# Nanobody design against an Aeromonas caviae IS200/IS605 family transposase

The starting design is a nanobody (VHH) that sits against a mostly helical face of an IS200/IS605 family transposase from Aeromonas caviae. All structures and effects here come from computation, not experiment.

Target sequence: SRHAAYALHVHLVFITKYRKPILGDLHHASFSQCAAEVCRDFGAELKECDGEADHVHMLIEYAPTVQLSVLVISLKAVTSRRLRYDFLDLRGAYSKPVLWT

Starting design: QVQLQESGGGSVQAGGSLRLSCVASGSTSGIYSTDWYRQAPGKQRELVAGISRDGTEYYGDFVKGRFTISRDNAKNTVYLQMDSLKPEDTAVYYCAAFVVGRETPPYDYWGHGTQVTVSS

Predicted complex (target, then binder):
């Protein structure tokens, strides 16, 4: 149930590997959509998502039952893979599908 | 917790075709994507193609329309149709499943690989 009498918040910043300034507007939009879906799968909600060319900042609301460490690792792994699927220019930036530090 | 078995590899002349299959078993409901990778001797493993849970397909640049990934959910099977094969495509091809769950960190499961050999 998302019937919240009690909600927690976290600010997350994901920094691109080697701090490469590779994120444009379309990358941020795709990231935001993907991150929102991962959050929903965990019973959490992405409240804010923005950033610059080398990082993404997220504000996430979540219930106390969410294992935050698993959510964070999953956000990193899923968004890295999805962005590489969606954008040719990100495929060439790194040899592995690891986008974040 | 997920087991992957590749099949369909073999030897073929340049210009020929092969169809690789990857059958998943075990706890398959958590699979977010299934990918094909390849590795030639002395080279780094490289992503060939992938298909996500929502059906989004990805292809490496070297594929140039020659390979097609597809999925049969009823059989828990992902296929790689490889047409117009070149000697450069000679490699061991691996299936990998990326599994995501709420209570354990995401993990990649790998098959044992199937050899593809393309002679000129």
């Amino acid at each position: 149930s998302r019937h919240a009498a009690y909600a927690l918040h976290v600010h997350l910043v994901f920094i691109t590997k080697y701090r490469k300034p590779i994120l444009g507007d379309l990358h941020h939009a795709s990231f935001s959509q993907c991150a929102a879906e991962v959050c929903r799968d965990f019973g959490a909600e992405l409240k804010e998502c923005d950033g610059e060319a080398d990082h993404v900042h997220m504000l996430i609301e979540y219930a106390p039952t969410v294992q935050l460490s698993v959510l964070v690792i999953s956000l990193k792994a899923v968004t890295s893979r999805r962005l590489r699927y969606d954008f040719l220019d990100l495929r060439g930036a790194y040899s592995k599908p690891v986008l974040w530090t | 917790q997920v087991q992957l078995q590749e099949s369909g590899g073999g030897s073929v002349q340049a210009g020929g075709s092969l169809r690789l299959s990857c059958v998943a078993s075990g706890s398959t409901s958590g699979i977010y994507s299934t990918d094909w990778y390849r590795q030639a001797p002395g080279k780094q493993r490289e992503l060939v193609a992938g298909i996500s849970r929502d059906g989004t397909e990805y292809y490496g640049d070297f594929v140039k329309g020659r390979f097609t990934i597809s999925r049969d959910n009823a059989k828990n099977t992902v296929y790689l149709q490889m047409d117009s094969l070149k000697p450069e495509d000679t490699a061991v091809y691996y299936c990998a499943a990326f599994v995501v769950g709420r209570e354990t960190p995401p993990y990649d499961y790998w098959g044992h690989g199937t050899q593809v050999t393309v002679s000129s």

Numbering is sequential along each chain, without an antibody scheme. CDR1 meets target Val78 and Tyr85, CDR2 reaches target Asp41, Arg82, Tyr85 and Arg91, and CDR3 covers target Phe42 and the helix from Ile73 to Arg81. Each mutant is built on and compared with the working design, the best so far.

1. Tyr58Phe with Gly101Thr has a likely positive binding outlook. In CDR2, Phe58 packs on target Tyr85 and Arg91 as the tyrosine does. In CDR3, Thr101, like the glycine, only grazes target Phe42, Val70 and Ser74. These contacts do not explain the gain. Both replacements enter the working design.

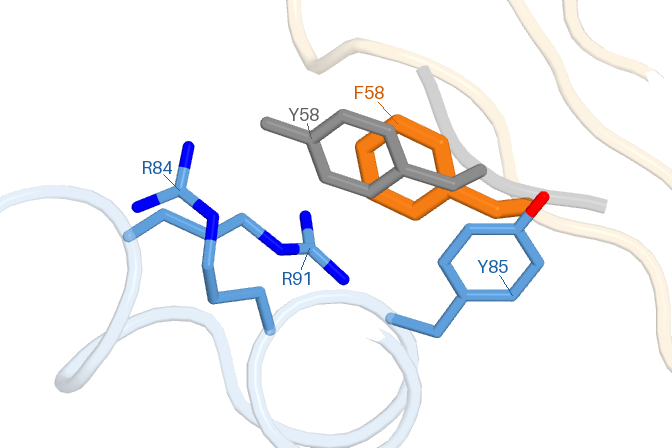
Tyr58Phe beside target Tyr85 and Arg91, with the old side chain gray, the new one orange and target residues blue. Only one of the repeated predictions is pictured each time, with dashes for its possible hydrogen bonds; the text goes by what most predictions agree on, which may be fewer bonds.

2. Against the target, the Phe58Tyr/Thr101Ser mutant is predicted to perform on par with the working design. The ring at 58 keeps its packing with the hydroxyl restored, and the smaller Ser101 stays peripheral. Neither is kept.

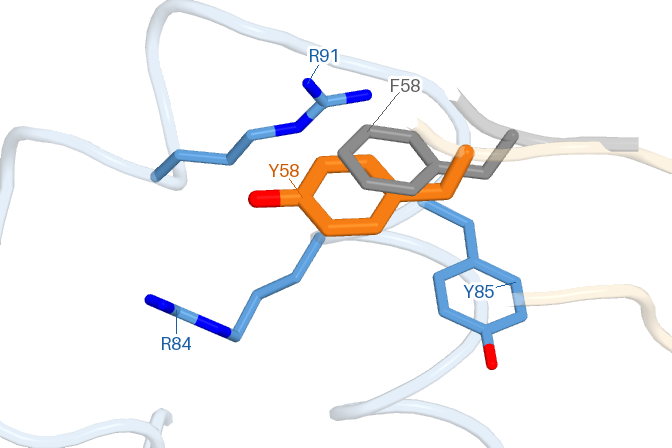
Phe58Tyr with target Arg84, Tyr85 and Arg91.

3. With Phe58Tyr, Glu103Asn and Pro106Ala, the modelled interaction is severely undermined. Ala106 gives up the proline's packing on target Ile73, Ser74 and Ala77, and Tyr58 loses target Arg91. Asn103 gains a hydrogen bond to target Gln67, and binder Pro105 settles on target Ile73. Losing a rigid ring that fits the helix is the likeliest cause, though it is not isolated.

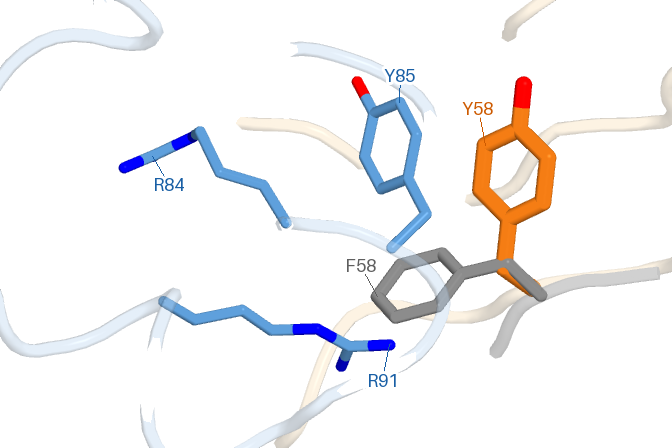
Phe58Tyr near target Tyr85 and Arg91.

4. Computed for Thr56Ser with Phe58Tyr: essentially unaltered binding. Ser56 hydrogen-bonds to target Arg82, which the threonine only skims, while Tyr58 packs on target Tyr85 but no longer Arg91. The changes may be minor or may cancel.

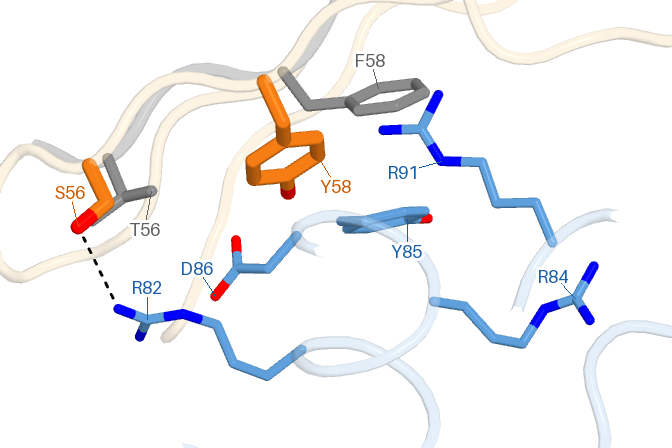
Thr56Ser and Phe58Tyr with target Arg82, Tyr85, Asp86 and Arg91.

5. Next to the working design, the Phe58Tyr/Glu103Thr/Thr104Ser mutant is expected to bind about equally well. Tyr58 again loses target Arg91. CDR3 positions 103 and 104 hover near target Val70 before and after, which may explain why they tolerate smaller polar residues.

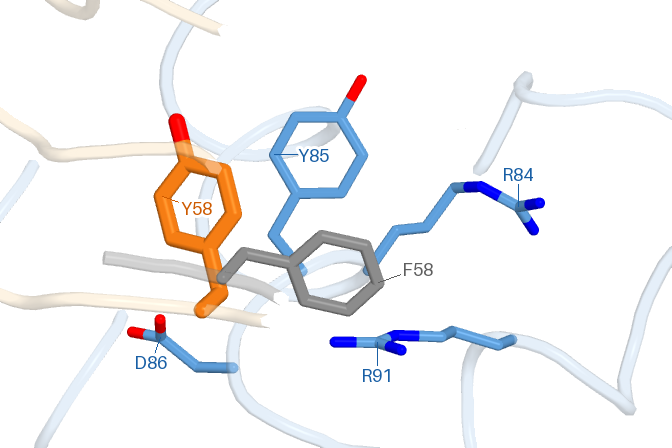
Phe58Tyr alongside target Tyr85, Asp86 and Arg91.

6. Phe98Glu appears detrimental to predicted binding. The CDR3 phenylalanine covers target Ala77, Val78 and Arg81. Glutamate retains only Arg81, adding a salt bridge to it, and elsewhere binder Tyr32 gains a hydrogen bond to target Asp41. Charge pairing apparently cannot make up for uncovering a nonpolar patch.

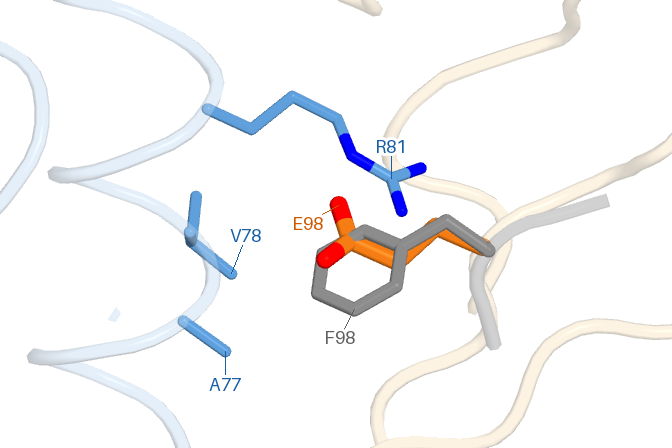
Phe98Glu facing target Ala77, Val78 and Arg81.

7. Arg53Ser with Arg102Tyr has a likely negative binding outlook. In CDR2, Ser53 loses the arginine's salt bridge to target Asp41 and finds no steady partner. In CDR3, Tyr102 still hydrogen-bonds to that aspartate and packs on target Phe42. The lost bridge is a plausible cause, although removing both positive charges near Asp41 could also matter.

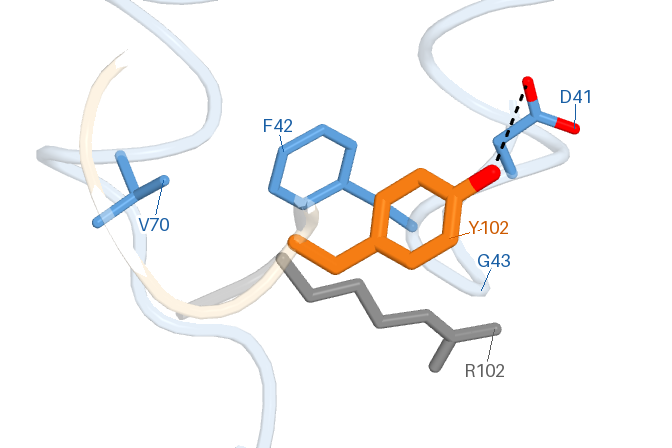
Arg102Tyr with target Asp41 and Phe42.

8. Against the target, the Gly50Leu/Ser52Tyr/Thr56Tyr mutant is predicted to outperform the working design. In CDR2, Gly50 and Ser52 only brush target Tyr85, whereas Leu50 packs on it and Tyr52 packs on target Arg82. Tyr56 remains marginal, and binder Tyr32 gains a hydrogen bond to target Arg82. Larger side chains probably fill unused space, though their shares are unresolved. All three are carried forward.

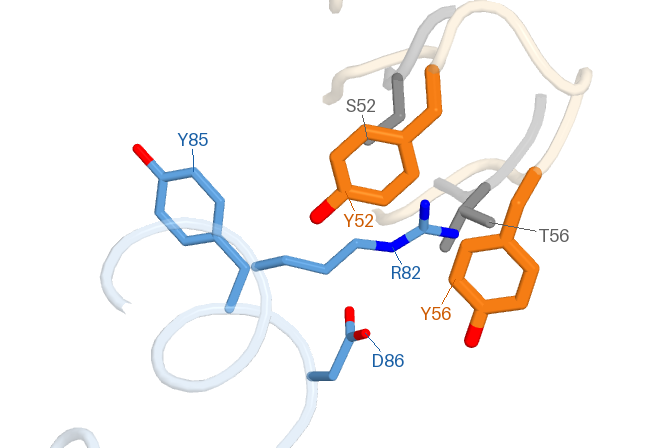
Ser52Tyr and Thr56Tyr with target Arg82, Tyr85 and Asp86.

9. With Tyr32Phe, Phe58Asn and Glu103Asp, the modelled interaction is largely undisturbed. In CDR1, Phe32 lacks the tyrosine's hydrogen bonds to target Glu37 and Arg82 but packs on target Glu37 and Val78. Asn58 trades ring packing for hydrogen bonds to target Asp86 and the Tyr85 backbone, and Asp103 stays peripheral. Binder Tyr52 also engages target Asp86, so gains may offset losses. None is kept.

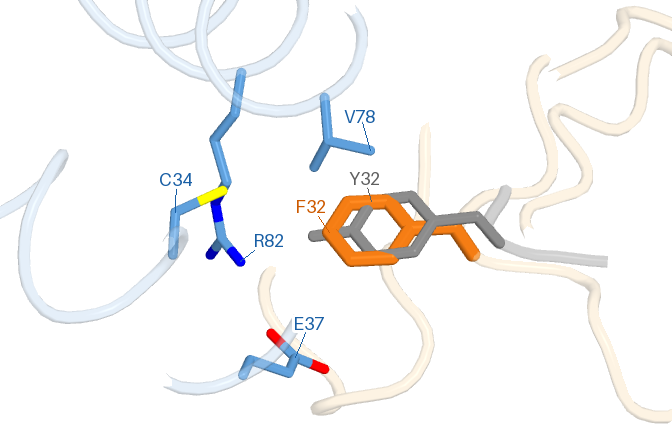
Tyr32Phe among target Glu37, Val78 and Arg82.

10. Computed for Leu50Gly: tighter binding. The return to glycine removes the packing on target Tyr85, but binder Tyr52 now packs on and hydrogen-bonds to target Asp86, and the backbone of binder Tyr59 bonds to target Arg91. The leucine may hinder the seating of CDR2, which suggests that mutant 8 owes its gain to one or both tyrosines. Gly50 joins the working design.

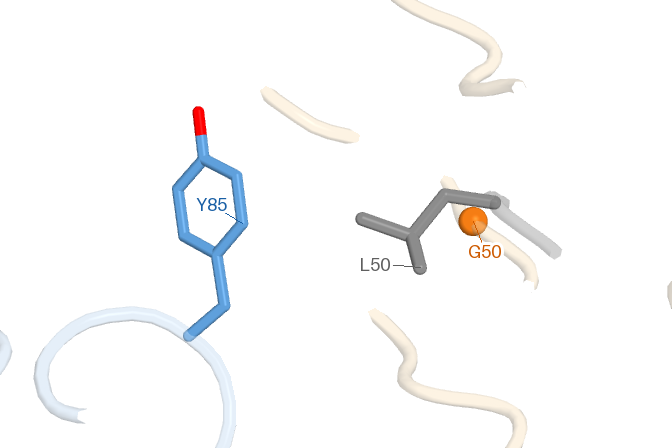
Leu50Gly next to target Tyr85.

11. Next to the working design, the Arg102Met/Asp108Val mutant is expected to bind about as well. Met102 loses the hydrogen bond to the backbone of target Asp41 but packs on target Asp41 and Phe42. Val108, also in CDR3, loses the salt bridge to target Arg81. Neither polar link seems essential.

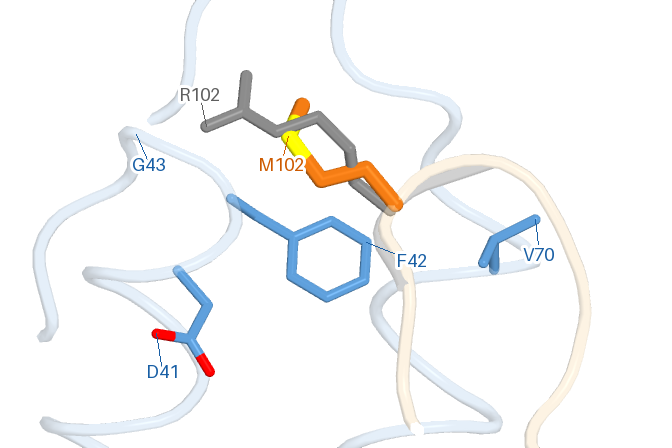
Arg102Met with target Asp41 and Phe42.

12. Tyr32His with Tyr52Asn appears highly detrimental to predicted binding. His32 loses the hydrogen bonds to target Glu37 and Arg82 and hardly reaches target Val78, while Asn52 lets go of target Arg82 and Asp86. Salt bridges from binder Arg53 to target Glu37 and binder Asp54 to target Arg82 also vanish. The two large rings may together hold this region in place.

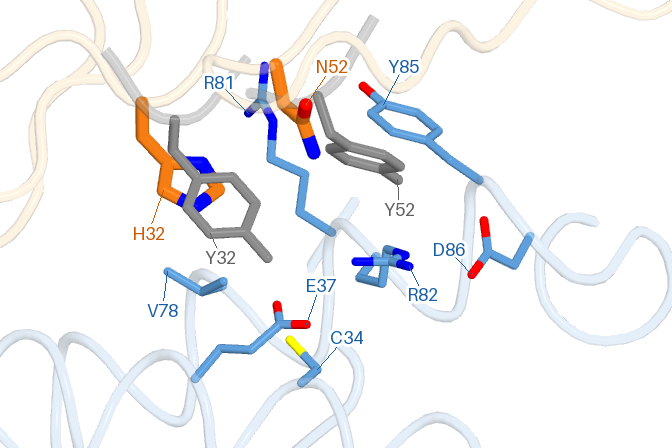
Tyr32His and Tyr52Asn with target Glu37, Val78, Arg82 and Asp86.

13. Tyr52Arg has a likely negative binding outlook. Arg52 still packs on target Arg82, but brings like charges together and loses target Asp86. Binder Tyr32 loses both hydrogen bonds, and binder Arg53 its bridge to target Glu37. Repulsion and the missing ring probably unsettle this polar network.

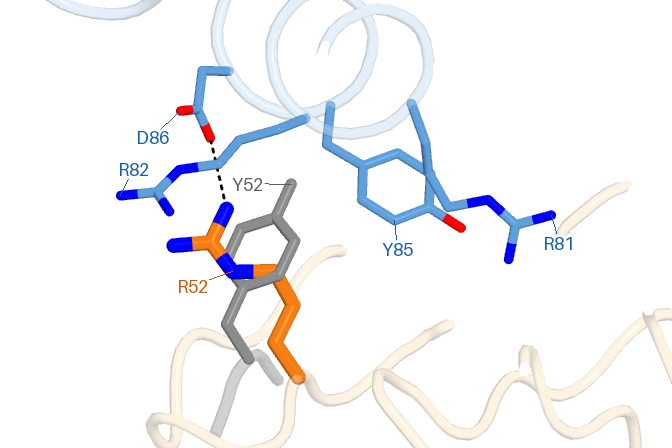
Tyr52Arg near target Arg82 and Asp86.

14. Against the target, the Tyr59Lys/Phe98Thr mutant is predicted to perform far worse than the working design. No reliable binding arrangement emerges, so its contacts cannot be read. Stripping the ring from target Ala77, Val78 and Arg81 would fit mutant 6, but a lysine at 59, whose backbone otherwise bonds to target Arg91, could contribute.

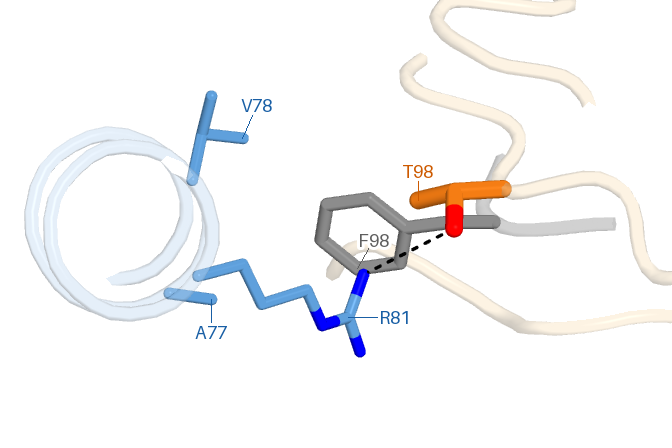
Phe98Thr with target Ala77, Val78 and Arg81.

15. With Tyr32Arg, Arg102Val and Glu103Phe, the modelled interaction is heavily undermined. Arg32 forms salt bridges with target Glu37 and Asp41 but abandons target Val78 and Arg82, and binder Tyr52 loses target Asp86. Val102 keeps only the packing on target Phe42, and Phe103 stays marginal. Since 102 and 103 tolerate other changes, suspicion falls on the lost ring at 32.

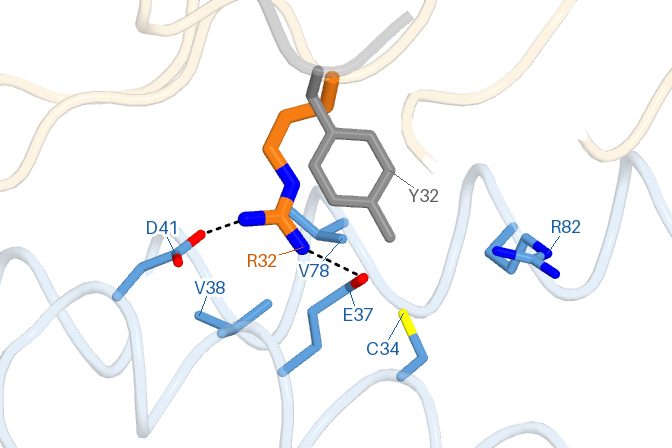
Tyr32Arg among target Glu37, Asp41, Val78 and Arg82.

16. Computed for Tyr52Glu with Asp54Ser: weaker binding. Ser54 makes no lasting contact, and Glu52 inherits both the aspartate's salt bridge to target Arg82 and its unfavorable closeness to target Glu37. The ring's packing on target Arg82 and Asp86 goes, as do the bonds from binder Tyr32 and Arg53 to target Glu37. Binder Tyr56 moves onto target Arg82 and Asp86, apparently without fully compensating.

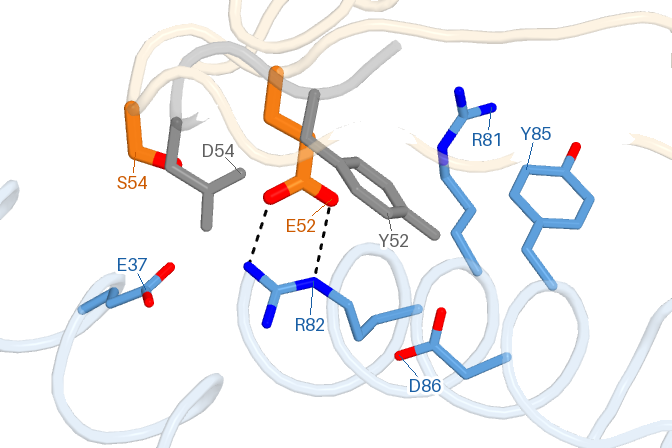
Tyr52Glu and Asp54Ser with target Glu37, Arg82 and Asp86.

17. Next to the working design, the Arg102Ser mutant is expected to bind about equally well. Serine loses the hydrogen bond to the backbone of target Asp41 but still packs on target Phe42. The arginine thus seems dispensable, which points toward Arg53Ser as the cost in mutant 7. The working design is unchanged.

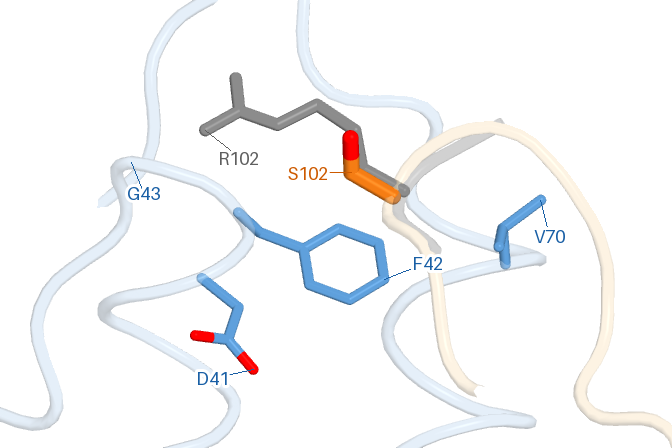
Arg102Ser beside target Asp41 and Phe42.

The best design overall is mutant 10, which differs from the start by Ser52Tyr, Thr56Tyr, Tyr58Phe and Gly101Thr. It has a confidently modelled interface and is predicted to bind far better than the start.

Final design: QVQLQESGGGSVQAGGSLRLSCVASGSTSGIYSTDWYRQAPGKQRELVAGIYRDGYEFYGDFVKGRFTISRDNAKNTVYLQMDSLKPEDTAVYYCAAFVVTRETPPYDYWGHGTQVTVSS

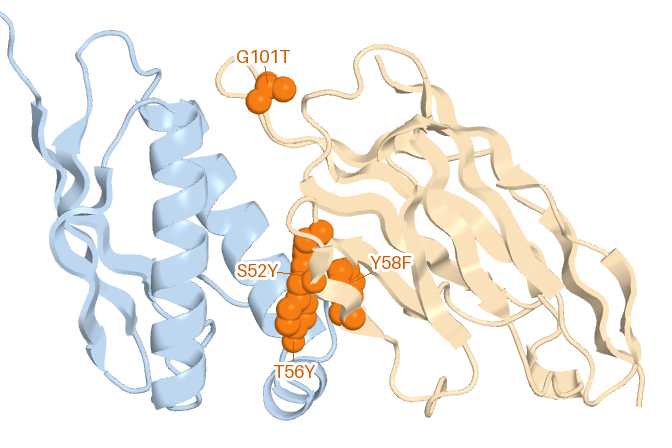
The whole final complex, with the target pale blue, the binder pale orange and side chains that differ from the start as orange spheres.

For this target, the predictions favor rings laid against its helices. The best support is for binder Phe98 over target Ala77, Val78 and Arg81, and for binder Tyr52, uncharged and able to hydrogen-bond, across target Arg82 and Asp86. Evidence from combined replacements also favors tyrosine or phenylalanine at binder position 32 over target Val78, proline at 106 against target Ile73, Ser74 and Ala77, and arginine at 53 facing target Glu37 and Asp41. Binder positions 58 and 101 to 104, along with 108, appear more forgiving. The predictions disfavor leucine in place of glycine at binder position 50, either charge at 52, and trading the rings at 32 or 98 for small or charged side chains, even when a new salt bridge results.